User: The target is a Cupin 2 conserved barrel domain protein.

Target sequence: MDDRIVDSDSLDWEAHDHGDRAFRGRRFTRASAASELGCSLYEIEPGKRGWPAHYHEGNEEAMFVLDGSATLWLGGDREERDLEAGDFAVFPRGEDGQHELEAGPDGLRYLAMSTMYDPDITVYPDNDAVGVFAGSPPGGDESERRLSKYLDADAEVPYWDGGDGGSQREE

Starting minibinder: SKAMKRIEVVFANADPGEKSARENVLEVLLRNAPNAGDPETQAKIRRVLELMAAGDNSSAYKLAMEILEEP

The predicted pose of the binder on its target:
């Protein structure tokens, strides 16, 4: 009724279970009047990991631990930190904001926050991949998305060879 | 493999039914599956996309990895 207020229990869980990663989320931004703030509730199963290690070039992220504990690997040097309920972590744009989480023995429940600037680029160093997004940043409204690609990080083309940034040319 | 690494990123970020996730997976599998030209492998690729559209990303991920690992 009033989209400025959302009951989190009214939202379906969006679950991800992929190898050593098992987590689920409820997205408040797209279910509400929010347009500049990204916010989601996430839960990571005990001993499992969340999102692949990544950072954003266009948006700052943050988290607040509601319950449980986690190991956080932070920054390009993957400095290890222990998190517990009440901890707040910020992930600046760029490599200093690189992060990956593994839930402790009782799992992890946390609030994820972000800016929602468009366009955005995500970098996944362990996967040698980048995500490129225009129209709507990651987690935003898919119907507004003009570009959404996950690319190999080394999929380069010469500026002058293609002239228009097209497919790889063989020499 | 780079293809397997990219599939992991797509599936970790995919919402059930998201069209862009299915398009990314299709591209990776068609370009990188050892037997992409084989009708049986193409049927498996279609099955991956059907599982994603149905929200069964775990089964979709498993089958995608099997396709990439085919001899």
């Amino acid at each position: 009724m009033d989209d400025r207020i959302v009951d989190s229990d009214s939202l379906d869980w969006e679950a991800h279970d992929h190898g050593d990663r098992a987590f689920r989320g409820r997205r408040f931004t797209r279910a509400s009047a929010a347009s500049e703030l990204g916010c989601s509730l996430y839960e990571i199963e005990p001993g499992k990991r969340g999102w692949p290690a990544h950072y954003h070039e266009g948006n700052e992220e943050a988290m607040f631990v509601l319950d449980g504990s986690a190991t956080l690997w932070l920054g390009g040097d993957r400095e290890e930190r222990d998190l517990e309920a009440g901890d707040f972590a910020v992930f600046p744009r760029g490599e200093d904001g690189q992060h990956e989480l593994e839930a402790g023995p009782d799992g992890l429940r946390y609030l994820a926050m972000s800016t929602m600037y468009d366009p955005d680029i995500t970098v996944y160093p362990d996967n040698d991949a980048v995500g490129v997004f225009a129209g709507s940043p990651p987690g935003g409204d898919e119907s507004e998305r003009r570009l959404s690609k996950y690319l190999d990080a080394d999929a380069e083309v010469p500026y002058w060879d293609g002239g228009d940034g097209g497919s790889q040319r063989e020499e | 493999s780079k293809a397997m690494k990219r599939i992991e990123v797509v599936f970790a970020n995919a919402d059930p039914g998201e069209k862009s996730a299915r398009e990314n997976v299709l591209e990776v599998l068609l370009r990188n599956a050892p037997n992409a030209g084989d009708p049986e492998t193409q049927a498996k690729i279609r099955r991956v996309l059907e599982l994603m559209a149905a929200g069964d990303n775990s089964s979709a991920y498993k089958l995608a990895m099997e396709i990439l690992e085919e001899p």

Model: All structures and binding effects here come from computation, not from measurement.

User: How does a binder mutant with p.Asp15Ser and p.Ser20Glu compare with the start?

Model: It is superior by the score and becomes the reference, the design on which further swaps are made. In the binder's loop, Asp15 forms salt bridges with target Arg27 and Arg30 but lies near the like-charged Glu14. Ser15 instead hydrogen bonds to target Arg30 and Glu142. In helix 2, Glu20 rests against target Ser148, which Ser20 only grazes. Reduced repulsion or closer packing may help, but neither swap is isolated.

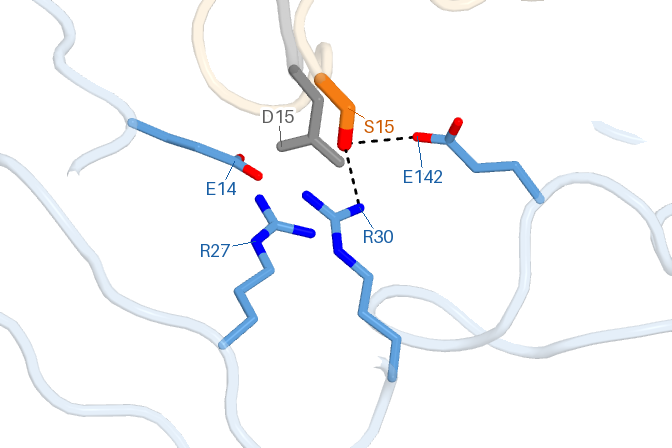
The p.Asp15Ser swap, old side chain gray and new orange, with target Glu14, Arg27, Arg30 and Glu142 in blue. Dashes in these pictures mark polar contacts in a single prediction; the text goes by what most predictions agree on, which may be fewer bonds.

User: What does p.Arg6Ala do?

Model: It is predicted to be deleterious. Arg6, in binder helix 1, lies against target Tyr150 and Leu151 and pairs with Asp152, whereas alanine keeps no lasting contact. Binder Glu18 and Asn24 also lose polar contacts. A methyl group is probably too short to cover this patch, so the reference stands.

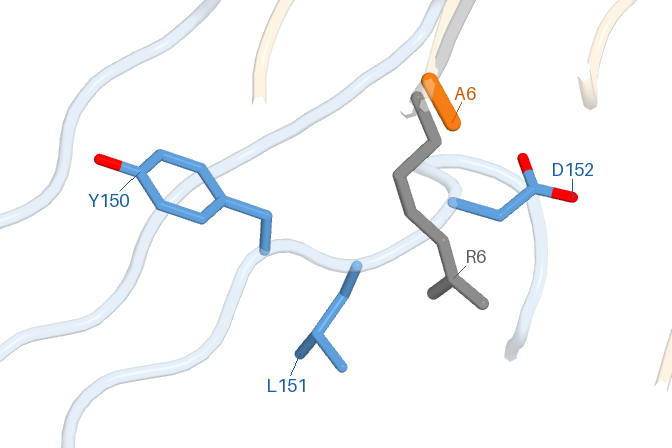
The p.Arg6Ala swap beside target Tyr150, Leu151 and Asp152.

User: And p.Glu18Leu?

Model: This mutant is inferior by the score. The binder's loop residue Glu18 sits against the like-charged target Glu142 but forms a salt bridge with Arg145. Leucine still touches Glu142 and gives up the bridge, which may cost more than removing the repulsion gains. Glu18 stays.

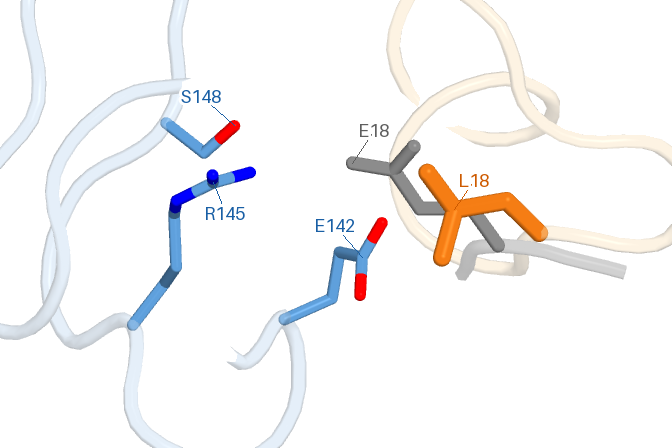
The p.Glu18Leu swap with target Glu142, Arg145 and Ser148.

User: How does p.Asn32Asp fare?

Model: The swap is predicted to be beneficial and joins the reference. Neither residue at this helix 2 position makes a persistent contact with the target. Next door, binder Arg31 gains a salt bridge to target Asp152, while binder Asn24 loses a hydrogen bond to the backbone of target Ser148. Any benefit therefore seems indirect.

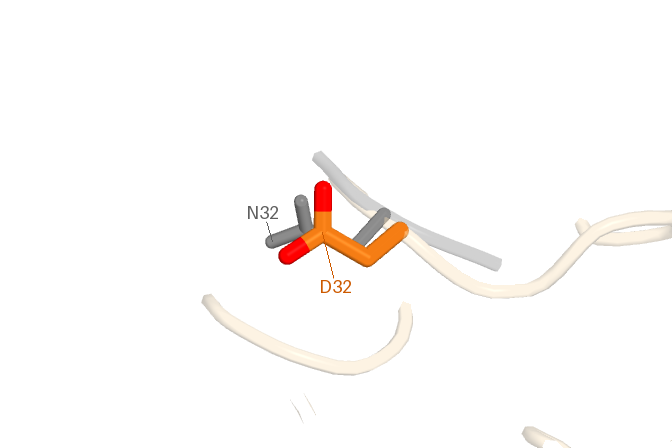
The p.Asn32Asp swap, with no target residue near enough to draw.

User: What about p.Lys5Asn together with p.Ser15Glu?

Model: By the score, the pair is inferior, and neither is kept. In helix 1, Asn5 retains the contacts of Lys5 with target Asn127 but loses the salt bridge to Asp128. Glu15 trades serine's hydrogen bonds for salt bridges with target Arg27 and Arg30, bringing its charge close to Glu14 and Glu142. The lost bridge, the added repulsion or both could be responsible.

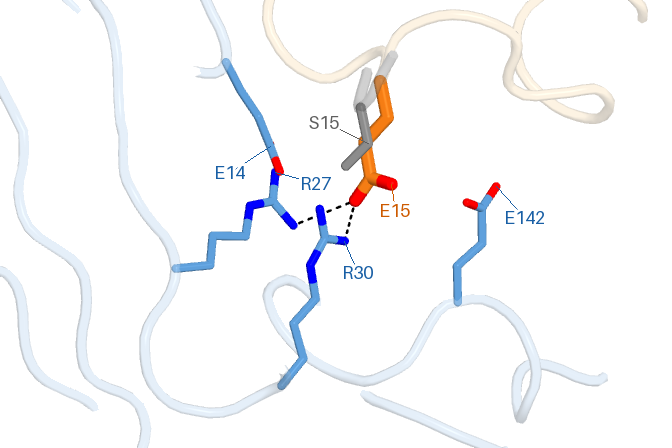
The p.Ser15Glu swap among target Glu14, Arg27, Arg30 and Glu142.

User: What happens with p.Ser58Asn?

Model: It is predicted to be neutral, so Ser58 remains. From binder helix 4, both residues hydrogen bond to the backbone of target Asp17. Asparagine also leans on Asp17 and bonds to target His18. Elsewhere, binder Glu27 gains a salt bridge to target Lys149, while binder Ala12 loses its backbone hydrogen bond to target His16. These changes may cancel.

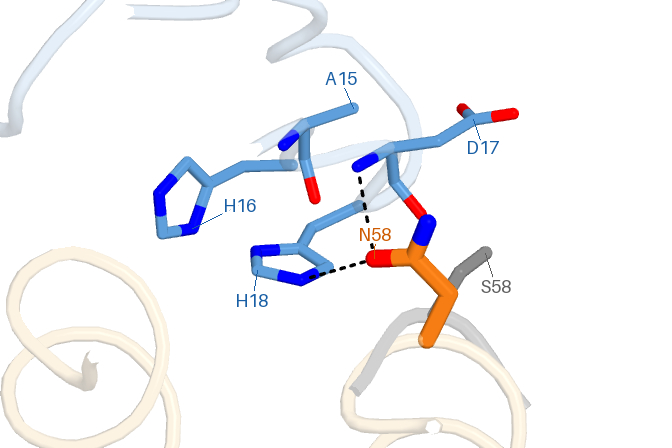
The p.Ser58Asn swap alongside target Ala15, His16, Asp17 and His18.

User: And p.Asn24Gly?

Model: The prediction is deleterious, and the reference is unchanged. Asn24 reaches from binder helix 2 to hydrogen bond with the backbone of target Tyr150. Glycine has no side chain to do this, and its flexibility may also weaken the helix.

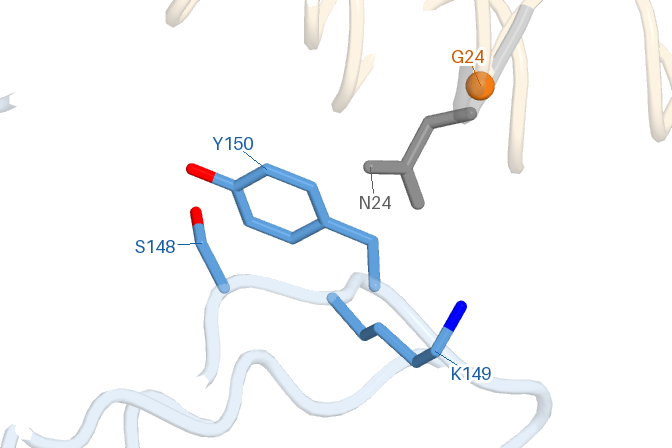
The p.Asn24Gly swap near target Ser148, Lys149 and Tyr150.

User: What is the effect of p.Ser15Asn?

Model: The mutant is far inferior by the score. Ser15 hydrogen bonds to target Arg30 and Glu142, whereas asparagine bonds to Arg27 instead. Binder Arg6 also loses contact with target Leu151, and binder Asn24 its bond to target Tyr150. Since asparagine is uncharged too, this loop site seems to favor serine's small size and bonding geometry. Ser15 is retained.

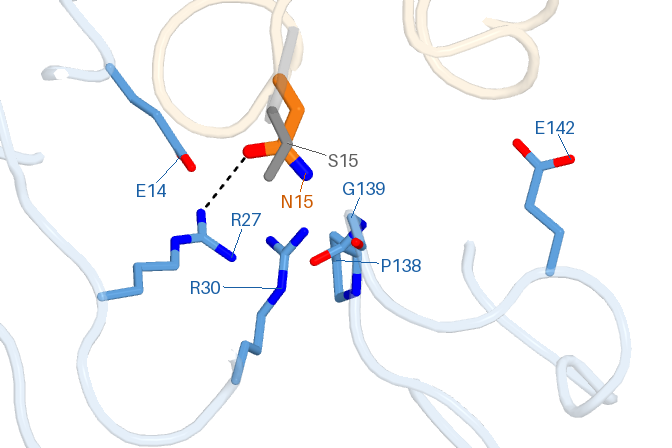
The p.Ser15Asn swap with target Glu14, Arg27, Arg30 and Glu142.

User: How about p.Arg6Leu?

Model: This swap is predicted to be strongly beneficial, and the mutant becomes the reference. Leucine preserves arginine's packing against target Tyr150 and Leu151, without the hydrogen bond to the Tyr150 backbone or the salt bridge to Asp152. Binder Glu27 gains a bridge to target Lys149, while binder Lys5 loses its own to target Asp128. Taken with the alanine mutant, this suggests that position 6 mainly needs nonpolar bulk, which leucine supplies without the cost of stripping water from a charge.

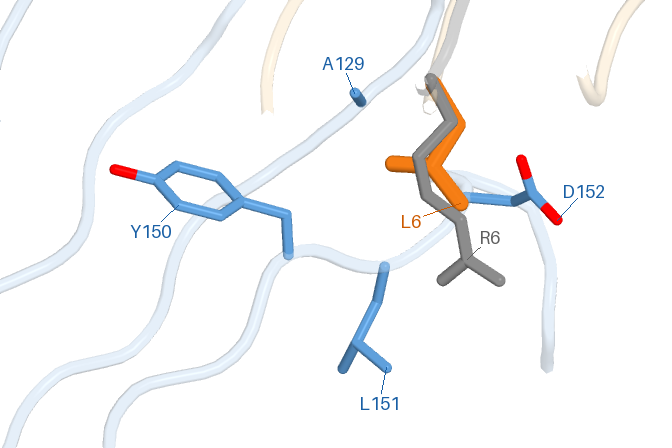
The p.Arg6Leu swap beside target Ala129, Tyr150, Leu151 and Asp152.

User: What does p.Asn13Arg do?

Model: It is predicted to be strongly deleterious and is dropped. Asn13, in binder helix 1, nestles against target Trp51 and Tyr150 and hydrogen bonds to Tyr124. Arginine keeps all this and adds a bond to target His54, so its contacts do not explain the result. Possibly a long, charged side chain is costly among these aromatic rings.

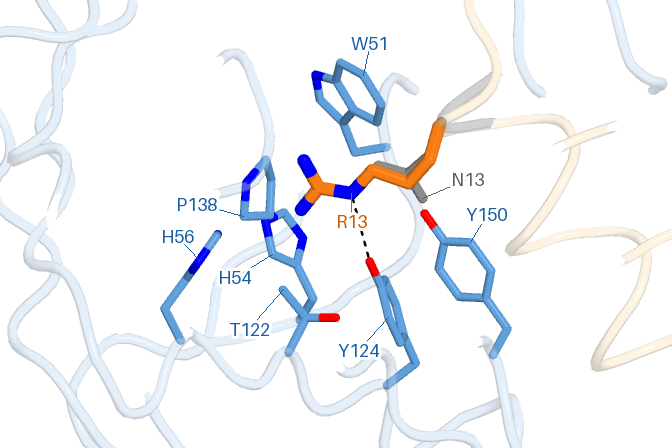
The p.Asn13Arg swap among target Trp51, His54, Tyr124 and Tyr150.

User: And p.Phe11Ser combined with p.Asn24Lys?

Model: That mutant is inferior by the score, by a wide margin, so the reference holds. In helix 1, Phe11 lies against target His18, and its backbone hydrogen bonds to His16 and His18; serine only brushes His18. Lys24 hardly reaches target Tyr150, where Asn24 both packs and bonds. New salt bridges elsewhere apparently cannot compensate, though the loss cannot be divided between the swaps.

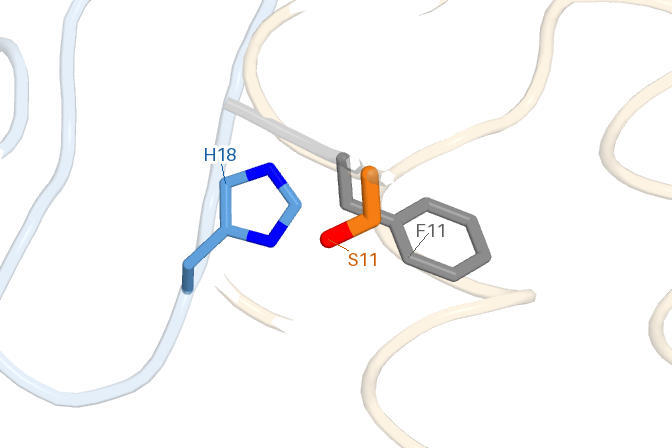
The p.Phe11Ser swap next to target His18.

User: How does p.Ala12Tyr compare?

Model: It is predicted to be deleterious. Ala12, in helix 1, touches target Pro52 and bonds through its backbone to target His16. Tyrosine keeps these contacts and spreads across target His16, His18, Arg21, Phe23 and Trp51. However, binder Phe11 loses its packing against His18 and its bond to His16, and binder Glu8 leaves Pro52. The large ring may displace its neighbors, and Ala12 stays.

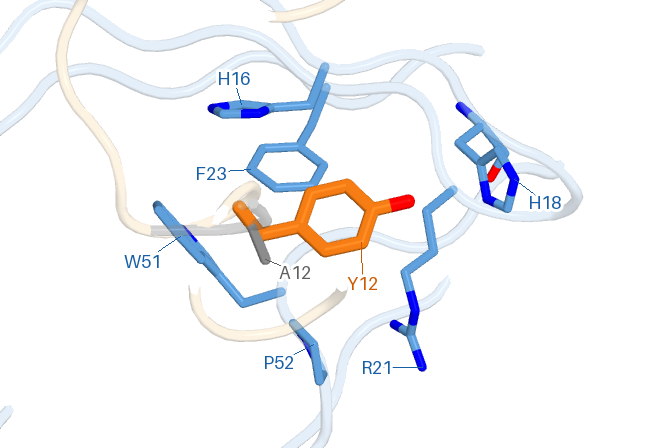
The p.Ala12Tyr swap with target His16, His18, Arg21, Phe23, Trp51 and Pro52.

User: What about p.Lys5Arg?

Model: By the score it is about level with the reference, which keeps Lys5. Both residues rest against target Asn127 and hydrogen bond to it through the helix 1 backbone, so exchanging one long, positive side chain for another appears to matter little.

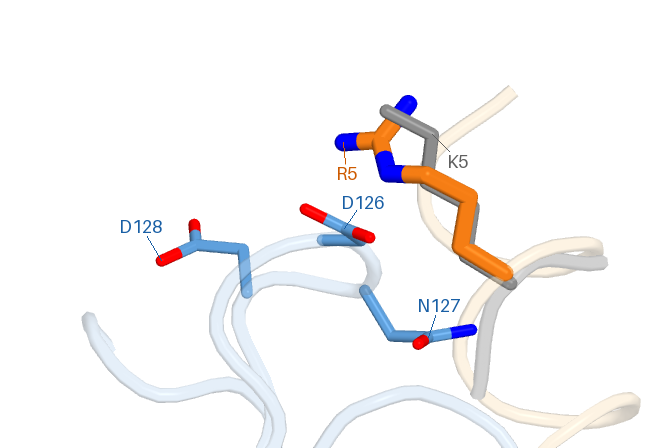
The p.Lys5Arg swap near target Asp126, Asn127 and Asp128.

User: What comes of p.Asn13Gln with p.Glu18His?

Model: Together they are predicted to be strongly deleterious, and neither carries forward. Gln13 still lies among the target's aromatic rings but lacks asparagine's hydrogen bond to target Tyr124. His18 stays against target Glu142, without glutamate's repulsion. The missing bond is a plausible cause, but position 18 may contribute too.

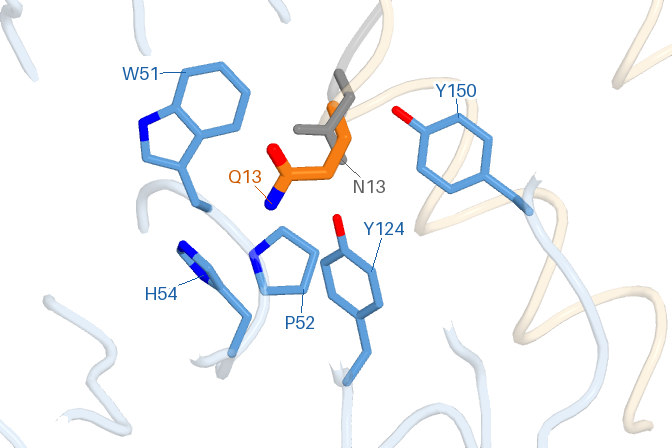
The p.Asn13Gln swap among target Trp51, Pro52, His54, Tyr124 and Tyr150.

User: And p.Glu20Asn?

Model: The predicted effect is neutral, leaving Glu20 in place. Either side chain rests against target Ser148 from helix 2, which suggests that this contact needs no negative charge.

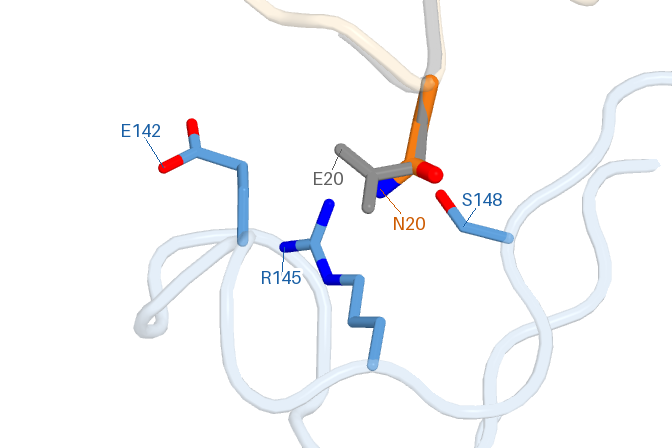
The p.Glu20Asn swap beside target Glu142, Arg145 and Ser148.

User: How does p.Glu18Trp fare?

Model: It is inferior by the score and is set aside. Tryptophan keeps the loop's contact with target Glu142, removes the like-charge pairing and also touches Ser143. In this reference Glu18 has no salt bridge to target Arg145 to lose, so the local contacts leave the outcome unexplained.

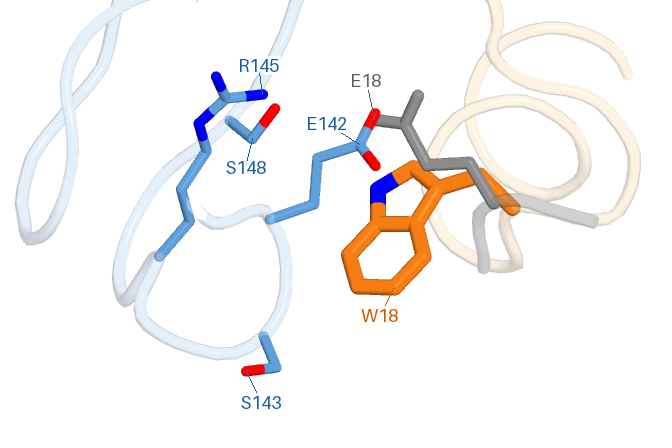
The p.Glu18Trp swap with target Glu142, Ser143, Arg145 and Ser148.

User: What about p.Val10Asp plus p.Ser15His?

Model: The score places this mutant far inferior to the reference, and neither swap is kept. Val10, in helix 1, sits against target Tyr150, which aspartate scarcely meets. His15 loses serine's hydrogen bonds to target Glu14, Arg30 and Glu142. A charge beside an aromatic surface and a bulky ring in the loop could each hurt.

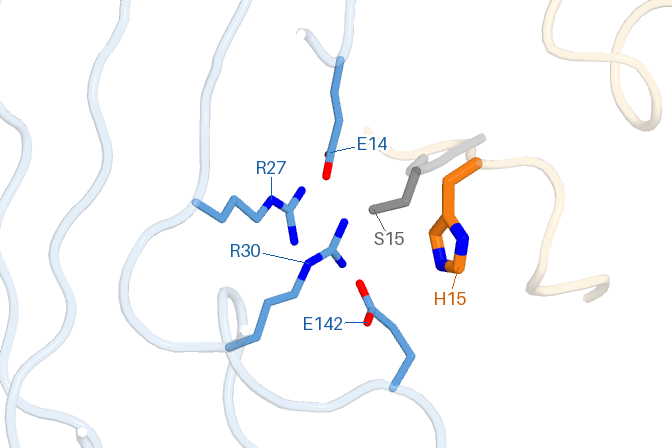
The p.Ser15His swap among target Glu14, Arg27, Arg30 and Glu142.

User: Which design is best overall?

Model: The reference carrying p.Arg6Leu, p.Asp15Ser, p.Ser20Glu and p.Asn32Asp. It is far superior to the start by the score, and its interface is predicted with confidence.

Final sequence: SKAMKLIEVVFANASPGEKEARENVLEVLLRDAPNAGDPETQAKIRRVLELMAAGDNSSAYKLAMEILEEP

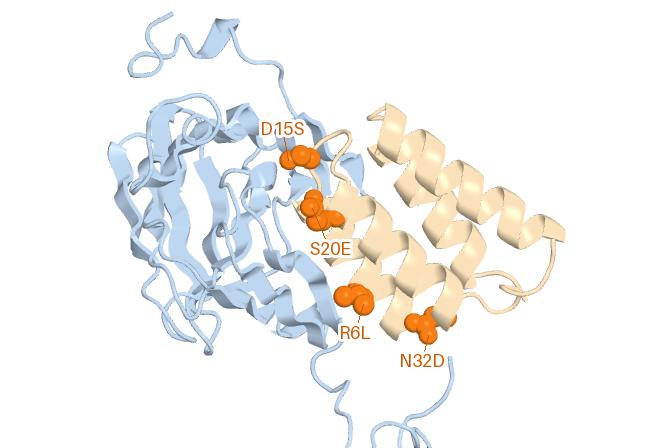
The whole final complex, target pale blue and binder pale orange, with side chains that differ from the start as orange spheres.

User: What does this target want from a binder?

Model: The predictions favor an interface carried by helix 1, with nonpolar side chains at binder positions 6, 9 and 10 covering target Tyr150 and its surroundings. Leucine is preferred at 6, even at the price of a salt bridge. Binder Asn13 fits beside target Trp51 and bonds to Tyr124, while binder Phe11 and a small Ala12 engage target His16 and His18.

In the loop, they favor a small hydrogen-bonding serine at 15, facing the target's mixed charges, and glutamate over hydrophobic residues at 18. In helix 2, they favor Asn24 bonding to the backbone of target Tyr150 and aspartate at 32, with binder Glu27 and Arg31 pairing with target Lys149 and Asp152. Binder positions 5, 20 and 58 each tolerate a polar alternative.

They disfavor trimming binder positions 6 or 24 and enlarging 12, 13 or 15. Extra contacts from a bigger side chain do not by themselves improve predicted binding.